Interviewer: The target is a Crinkler effector protein N-terminal domain-containing protein from Glomeromycetes.

Target sequence: MSVVISGTPIALFCLVRESKAPFKITLGRDNDVSDFKKIIKNEKPNDFAKIDIDNIKLWKLNEPVSSENIEELREITLQDNENVTLLIETNDIVDYWTEDQTPLKKSIHVIVELPGK

Starting minibinder, our first template: SMLRRLEREEERLRRISTFYRARKKALKLMLIEAKERGDEEAARRLEAEIEAVKLANASVWAVVLPVLERIAELQ

Backbone model:
Amino acid sequence: MSVVISGTPIALFCLVRESKAPFKITLGRDNDVSDFKKIIKNEKPNDFAKIDIDNIKLWKLNEPVSSENIEELREITLQDNENVTLLIETNDIVDYWTEDQTPLKKSIHVIVELPGK
Amino acid sequence: SMLRRLEREEERLRRISTFYRARKKALKLMLIEAKERGDEEAARRLEAEIEAVKLANASVWAVVLPVLERIAELQ
Repeated sequence: MSVVISGTPIALFCLVRESKAPFKITLGRDNDVSDFKKIIKNEKPNDFAKIDIDNIKLWKLNEPVSSENIEELREITLQDNENVTLLIETNDIVDYWTEDQTPLKKSIHVIVELPGK
Repeated sequence: SMLRRLEREEERLRRISTFYRARKKALKLMLIEAKERGDEEAARRLEAEIEAVKLANASVWAVVLPVLERIAELQ
């Protein structure tokens, strides 16, 4: 069962917390964060096979981090950090990246946090 | 011209998508209220309505995306 793109397409680079291998997700600005989680699990099924997707947290990096500096993200503090924003499951992608906003190239835009650290 | 026709079609389709987006937002607000008052039957109905509107909007975008591709080819 696949999520269908709705709204203006956007490509976002995601990094699972403490991983060194980012991956790209393409979806639409009218898709919601719940859709985003489903797409991520479909893209990396082995990485998320035993994880309830509702327990995955997605964090927007308010200032995207260059793919050359991924190591800066290994120990990033997600709680009380003004440089990250939690994606709320019922919100739409456009609530975080507007129609006019093009994500910075060659950068990590989203941190994927798994349950239980 | 072909470009102008495609641009008019894009505008028409985007207006339809805008109506679905607005309805989705209204339904999500109603769902929040239903959950706050503990109305599980209303919440289940609203969740189904939200999914239906999401599919309708996706159907519009299945047409919009090829139109955008054609416009890009002509520019």

Designer: Every structure and binding outcome here is computed, not measured.

Interviewer: Would swapping the template for the K25R/E49V/W61Y variant improve our hit?

Designer: No, a large predicted setback. Trp61, on the binder's second helix, lies against the target's Ser6, Gly7 and Thr8; the smaller tyrosine keeps Gly7 and shifts toward Asp30. Arg25 only grazes the target, and Val49 makes no steady contact. Reduced loop coverage may matter, but the changes aren't separated.

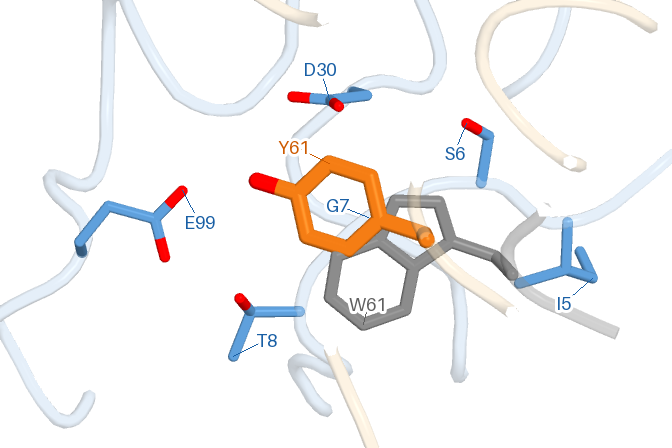
W61Y near target Ser6, Gly7, Thr8 and Asp30, with the old side chain gray, the new one orange and target residues blue. Each close-up shows one of several predicted models, with close polar atoms joined by dashes; the text goes by what most predictions agree on, which may be fewer bonds.

Interviewer: Would K25W/V64A likely compromise the binder's hold?

Designer: Unlikely; the predicted hold tightens, and this becomes the template. Neither position steadily touches the target before or after, so their contacts don't explain it. Elsewhere, the binder's Arg14 and Arg21 gain salt bridges to target Glu99 and Asp92, respectively.

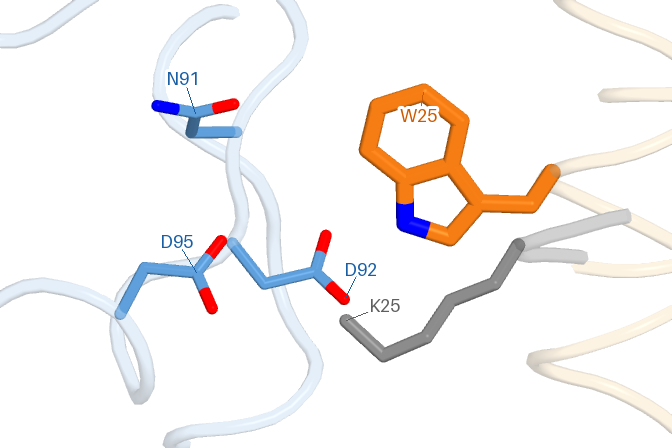
K25W near target Asn91, Asp92 and Asp95.

Interviewer: Might R21L/W25T make this a weaker binder?

Designer: Yes, much weaker in the prediction. Arg21, on the first helix, pairs with target Asp30 and Asp92. Leucine still rests against Asp30 but has no charge to offer. Position 25 remains out of contact, so I suspect the lost salt bridges.

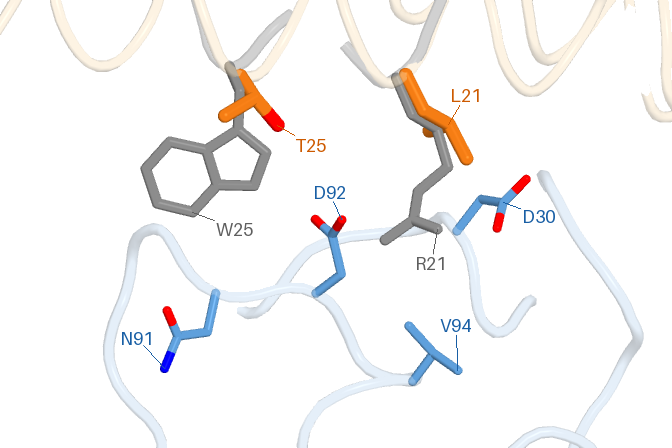
R21L/W25T near target Asp30, Asn91, Asp92 and Val94.

Interviewer: Say whether K28M raises binding.

Designer: It does, as modelled, and we carry it forward. On the first helix, Lys28 forms a salt bridge with target Asp32 and a hydrogen bond to Thr90's backbone. Methionine instead nestles against Thr90, while the binder's Lys24 picks up Asp32. Perhaps a flexible nonpolar chain suits this spot when a neighbor can serve the acid.

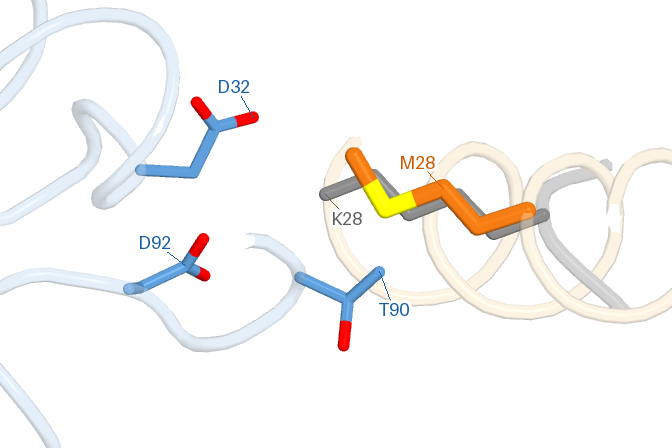
K28M near target Asp32, Thr90 and Asp92.

Interviewer: Would adopting K54Q/L55A improve our hit?

Designer: No, it's predicted to be a major step back. Both sit on the second helix. Lys54 bridges target Asp32 and Asp35, whereas neutral glutamine only brushes Asp32. Alanine gives up Leu55's hydrophobic contact with target Val4. Either loss could be responsible.

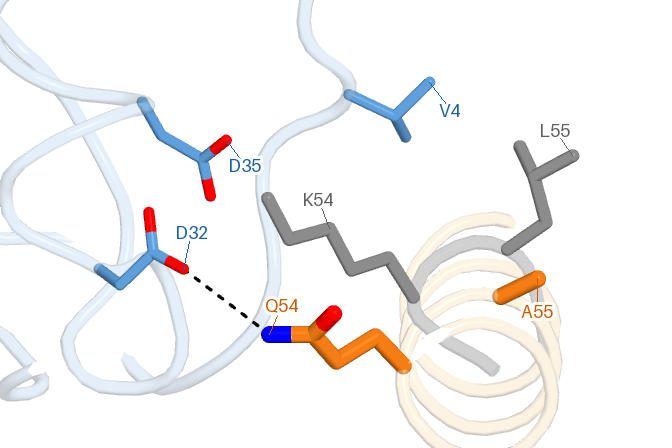
K54Q/L55A near target Val4, Asp32 and Asp35.

Interviewer: Is R8A/L68I likely to compromise the hold?

Designer: Unlikely; the computed hold stays about the same, and we keep the template. Binder position 8 has no steady contact either way, and isoleucine loses only Leu68's glancing touch on target Thr8. Both positions seem peripheral.

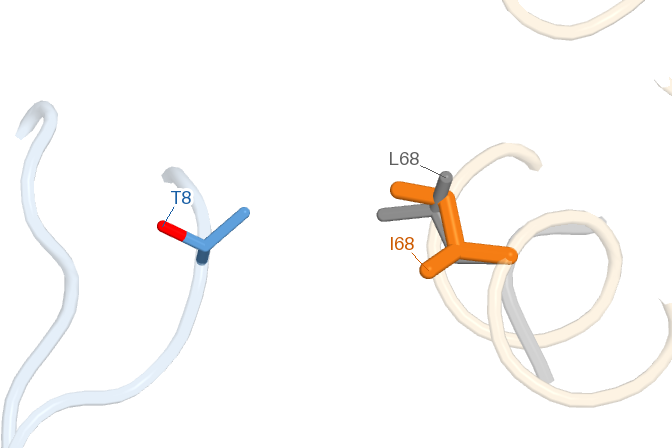
L68I near target Thr8.

Interviewer: I wonder whether R14L/K54F/A58G makes it a weaker binder.

Designer: Yes, far weaker by prediction, with no reliable placement on the target. The changes remove the charges that pair Arg14 with target Glu99 and Lys54 with Asp32 and Asp35. Glycine also drops Ala58's methyl group beside target Val4 and may loosen the helix. I can't apportion the blame.

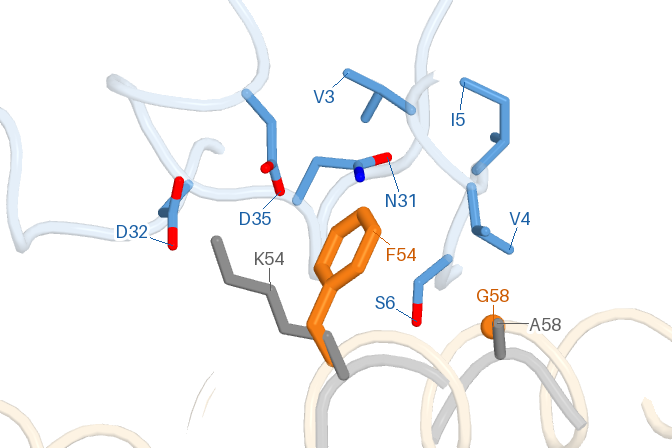
K54F/A58G overlaid on the template's pose, near target Val4, Asp32 and Asp35.

Interviewer: Tell me whether L65Y raises binding.

Designer: It doesn't; predicted binding falls. Leu65, on the second helix, skims target Gly7, Thr8 and Pro9. Tyrosine presses against Ile5, Gly7 and Pro9 and hydrogen-bonds to Gly7's backbone. However, the binder's Leu55 loses target Val4, and its Asn57 loses Ser6. The larger ring may gain local contact by nudging the helix out of place.

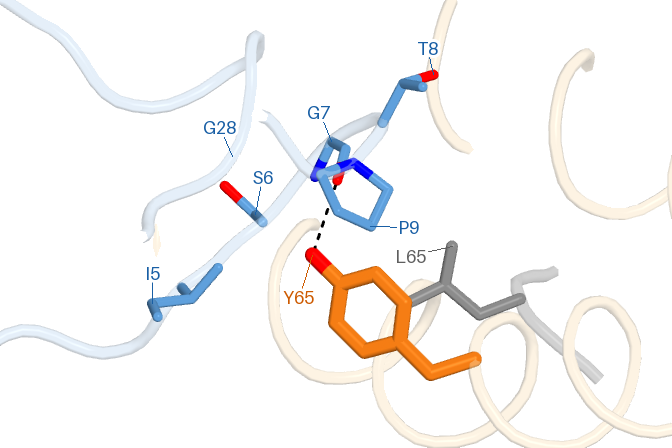
L65Y near target Ile5, Gly7 and Pro9.

Interviewer: Would trading the template for R21E be an improvement?

Designer: No, a severe predicted setback, and the binding arrangement becomes uncertain. Glutamate puts a negative charge where Arg21 pairs with target Asp30 and Asp92, so repulsion is plausible. This change comes alone, which shows that position 21 itself matters.

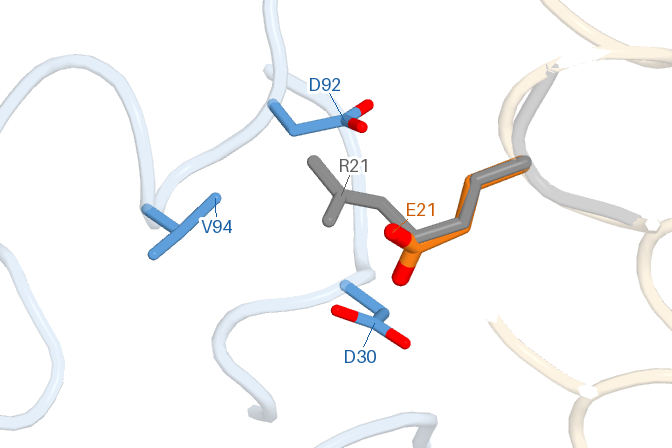
R21E overlaid on the template's pose, near target Asp30, Asp92 and Val94.

Interviewer: Would R14K/A58L put the hold at risk?

Designer: Yes, the modelled hold loosens greatly. Lys14 stays positive but misses Arg14's salt bridge to target Glu99, perhaps for lack of reach. Leu58 touches target Val4 as alanine does, but the binder's Leu55 loses that contact, which suggests crowding. Either change could contribute.

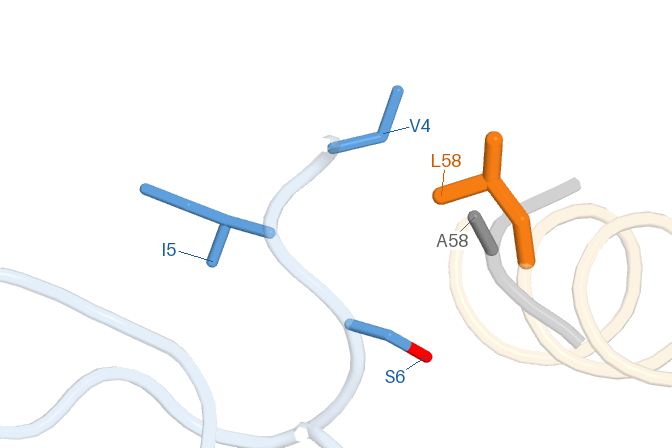
A58L near target Val4, Ile5 and Ser6.

Interviewer: Could you tell me if W25K/K54R/S59A makes it a weaker binder?

Designer: Not weaker; predicted to be stronger, in fact, so it's the new template. Unlike tryptophan, Lys25 reaches the target, lying against Thr90 and hydrogen-bonding to its backbone and to Asn91. Arg54 keeps the salt bridges to target Asp32 and Asp35 and also leans on Asp35. Position 59 stays out of contact, while the binder's Arg21 adds a bridge to Asp95. No single change earns the credit, especially as Lys25 has no steady contact in the starting design.

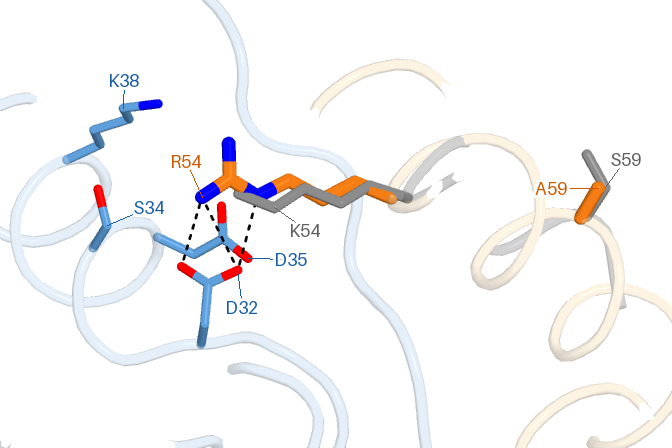
K54R/S59A near target Asp32, Ser34, Asp35 and Lys38.

Interviewer: Say whether R14Q/R21L/L55I raises binding.

Designer: It doesn't; computed binding drops sharply, with no dependable docking. Glutamine and leucine can't replace Arg14's salt bridge to target Glu99 or Arg21's to Asp30, Asp92 and Asp95. Isoleucine also reshapes the side chain facing target Val4. Given the earlier results at 21, I suspect that position most.

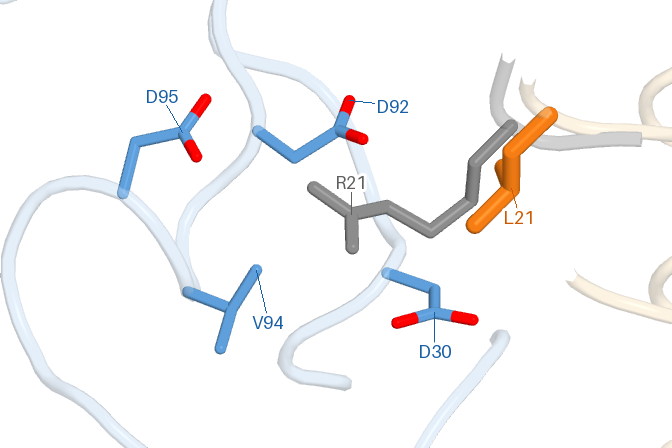
R21L overlaid on the template's pose, near target Asp30, Asp92 and Asp95.

Interviewer: Would switching to R21D/K24R improve our hit?

Designer: No, it's a big predicted setback, and the binder's position is unresolved. Aspartate would face the target acids that Arg21 pairs with. Arg24 retains the charge Lys24 offers to target Asp32 and Asp92, so the reversal at 21 is the likelier cause.

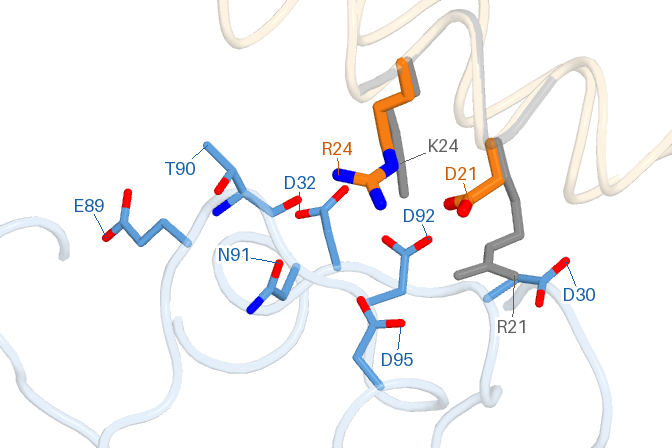
R21D/K24R overlaid on the template's pose, near target Asp30, Asp32, Asp92 and Asp95.

Interviewer: Would S17D likely compromise the hold?

Designer: Yes, badly, according to the prediction, which yields no trustworthy complex. Ser17, on the first helix, hydrogen-bonds to target Asp30. Aspartate replaces a small donor with a negative group that probably repels that partner.

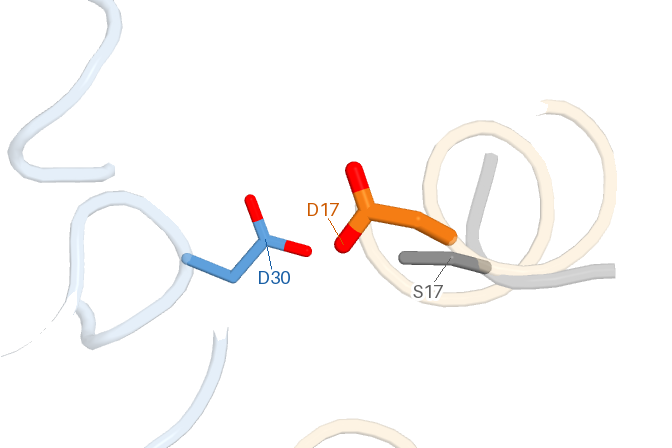
S17D overlaid on the template's pose, near target Asp30.

Interviewer: I was wondering if R54P/L68Q leaves a weaker binder.

Designer: Yes, a far weaker one is expected, with no clear binding mode. Proline removes Arg54's pairing with target Asp32 and Asp35 and tends to disrupt helices. Leu68 only brushes target Thr8, so proline is the stronger suspect.

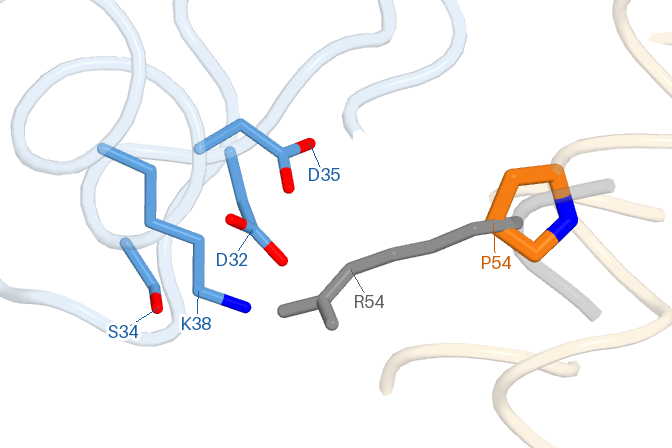
R54P near target Asp32, Ser34, Asp35 and Lys38.

Interviewer: Does K24V/L68Y raise binding?

Designer: It doesn't; it lowers predicted binding steeply and leaves the placement in doubt. Lys24 bridges target Asp32 and Asp92 and hydrogen-bonds to Asp30's backbone. Short, nonpolar valine can do neither, though added bulk at 68, near target Thr8, might also hurt.

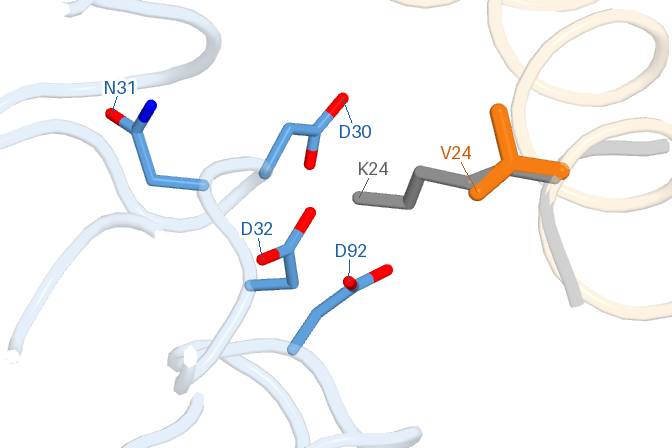
K24V overlaid on the template's pose, near target Asp30, Asp32 and Asp92.

Interviewer: Would replacing the template with R21A/K24R/K25Q improve things?

Designer: No, the predicted setback is large, and no convincing fit emerges. Alanine abandons Arg21's salt bridges, while glutamine alters the side chain serving target Thr90 and Asn91. Arg24 again accompanies the loss of Arg21, so its own effect remains unknown.

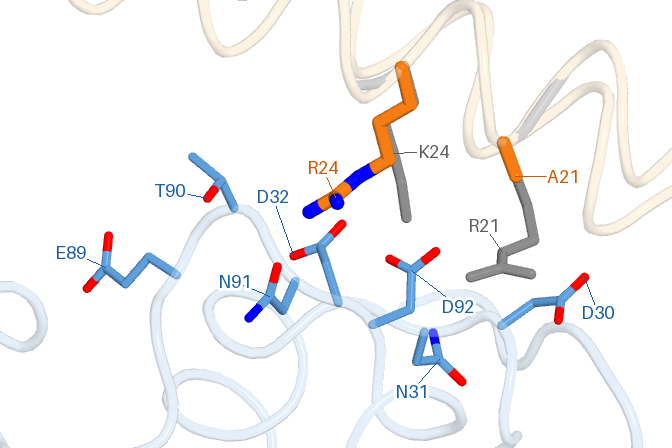
R21A/K24R overlaid on the template's pose, near target Asp30, Asp32 and Asp92.

Interviewer: Is R54K/W61Y likely to compromise the hold?

Designer: Yes, the computed hold weakens greatly. Lys54 preserves the salt bridges to target Asp32 and Asp35 but lies less snugly against Asp35. Tyr61 still covers target Gly7 and Thr8 but lacks Trp61's hydrogen bond to Asp30, and the binder's Arg14 loses Glu99. Lys54 serves in earlier templates, while both Tyr61 variants fare poorly, so I suspect the tyrosine, though it never appears alone.

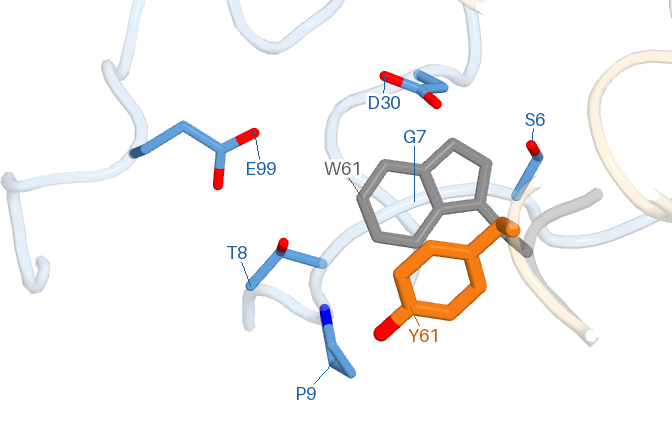
W61Y near target Gly7, Thr8 and Asp30.

Interviewer: Which design is best overall?

Designer: The template from W25K/K54R/S59A, with a confidently modelled interface and far better predicted binding than the start. Position 25 is back to lysine, so the net changes are K28M/K54R/S59A/V64A.

Final sequence: SMLRRLEREEERLRRISTFYRARKKALMLMLIEAKERGDEEAARRLEAEIEAVRLANAAVWAVALPVLERIAELQ

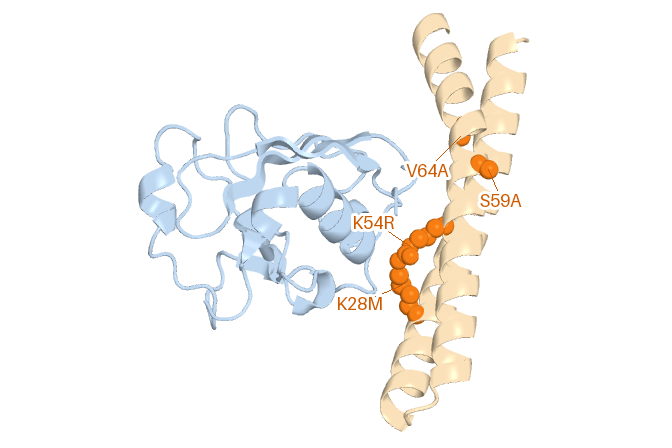
The final complex, with the target pale blue, the binder pale orange and side chains that differ from the start as orange spheres.

Interviewer: What does this target want from a binder?

Designer: The predictions favor long, positive side chains facing its acids: Arg21 for target Asp30, Asp92 and Asp95, Lys24 for Asp32 and Asp92, Arg54 for Asp32 and Asp35, and Arg14 for Glu99. They also favor neutral hydrogen bonders, with binder Ser17 and Asn57 meeting target Asp30. At the target's Thr90 loop, binder Met28 supplies nonpolar contact and Lys25 supplies hydrogen bonds. Along the stretch from target Val4 to Thr8, the preferred fit has binder Leu55, a small Ala58 and a broad Trp61.

They clearly disfavor acids at binder positions 17 and 21, and tyrosine at 65. On evidence from combined changes, they also argue against removing the charge at 14, 21, 24 or 54, putting proline in the second helix, enlarging Ala58 or replacing Trp61 with tyrosine.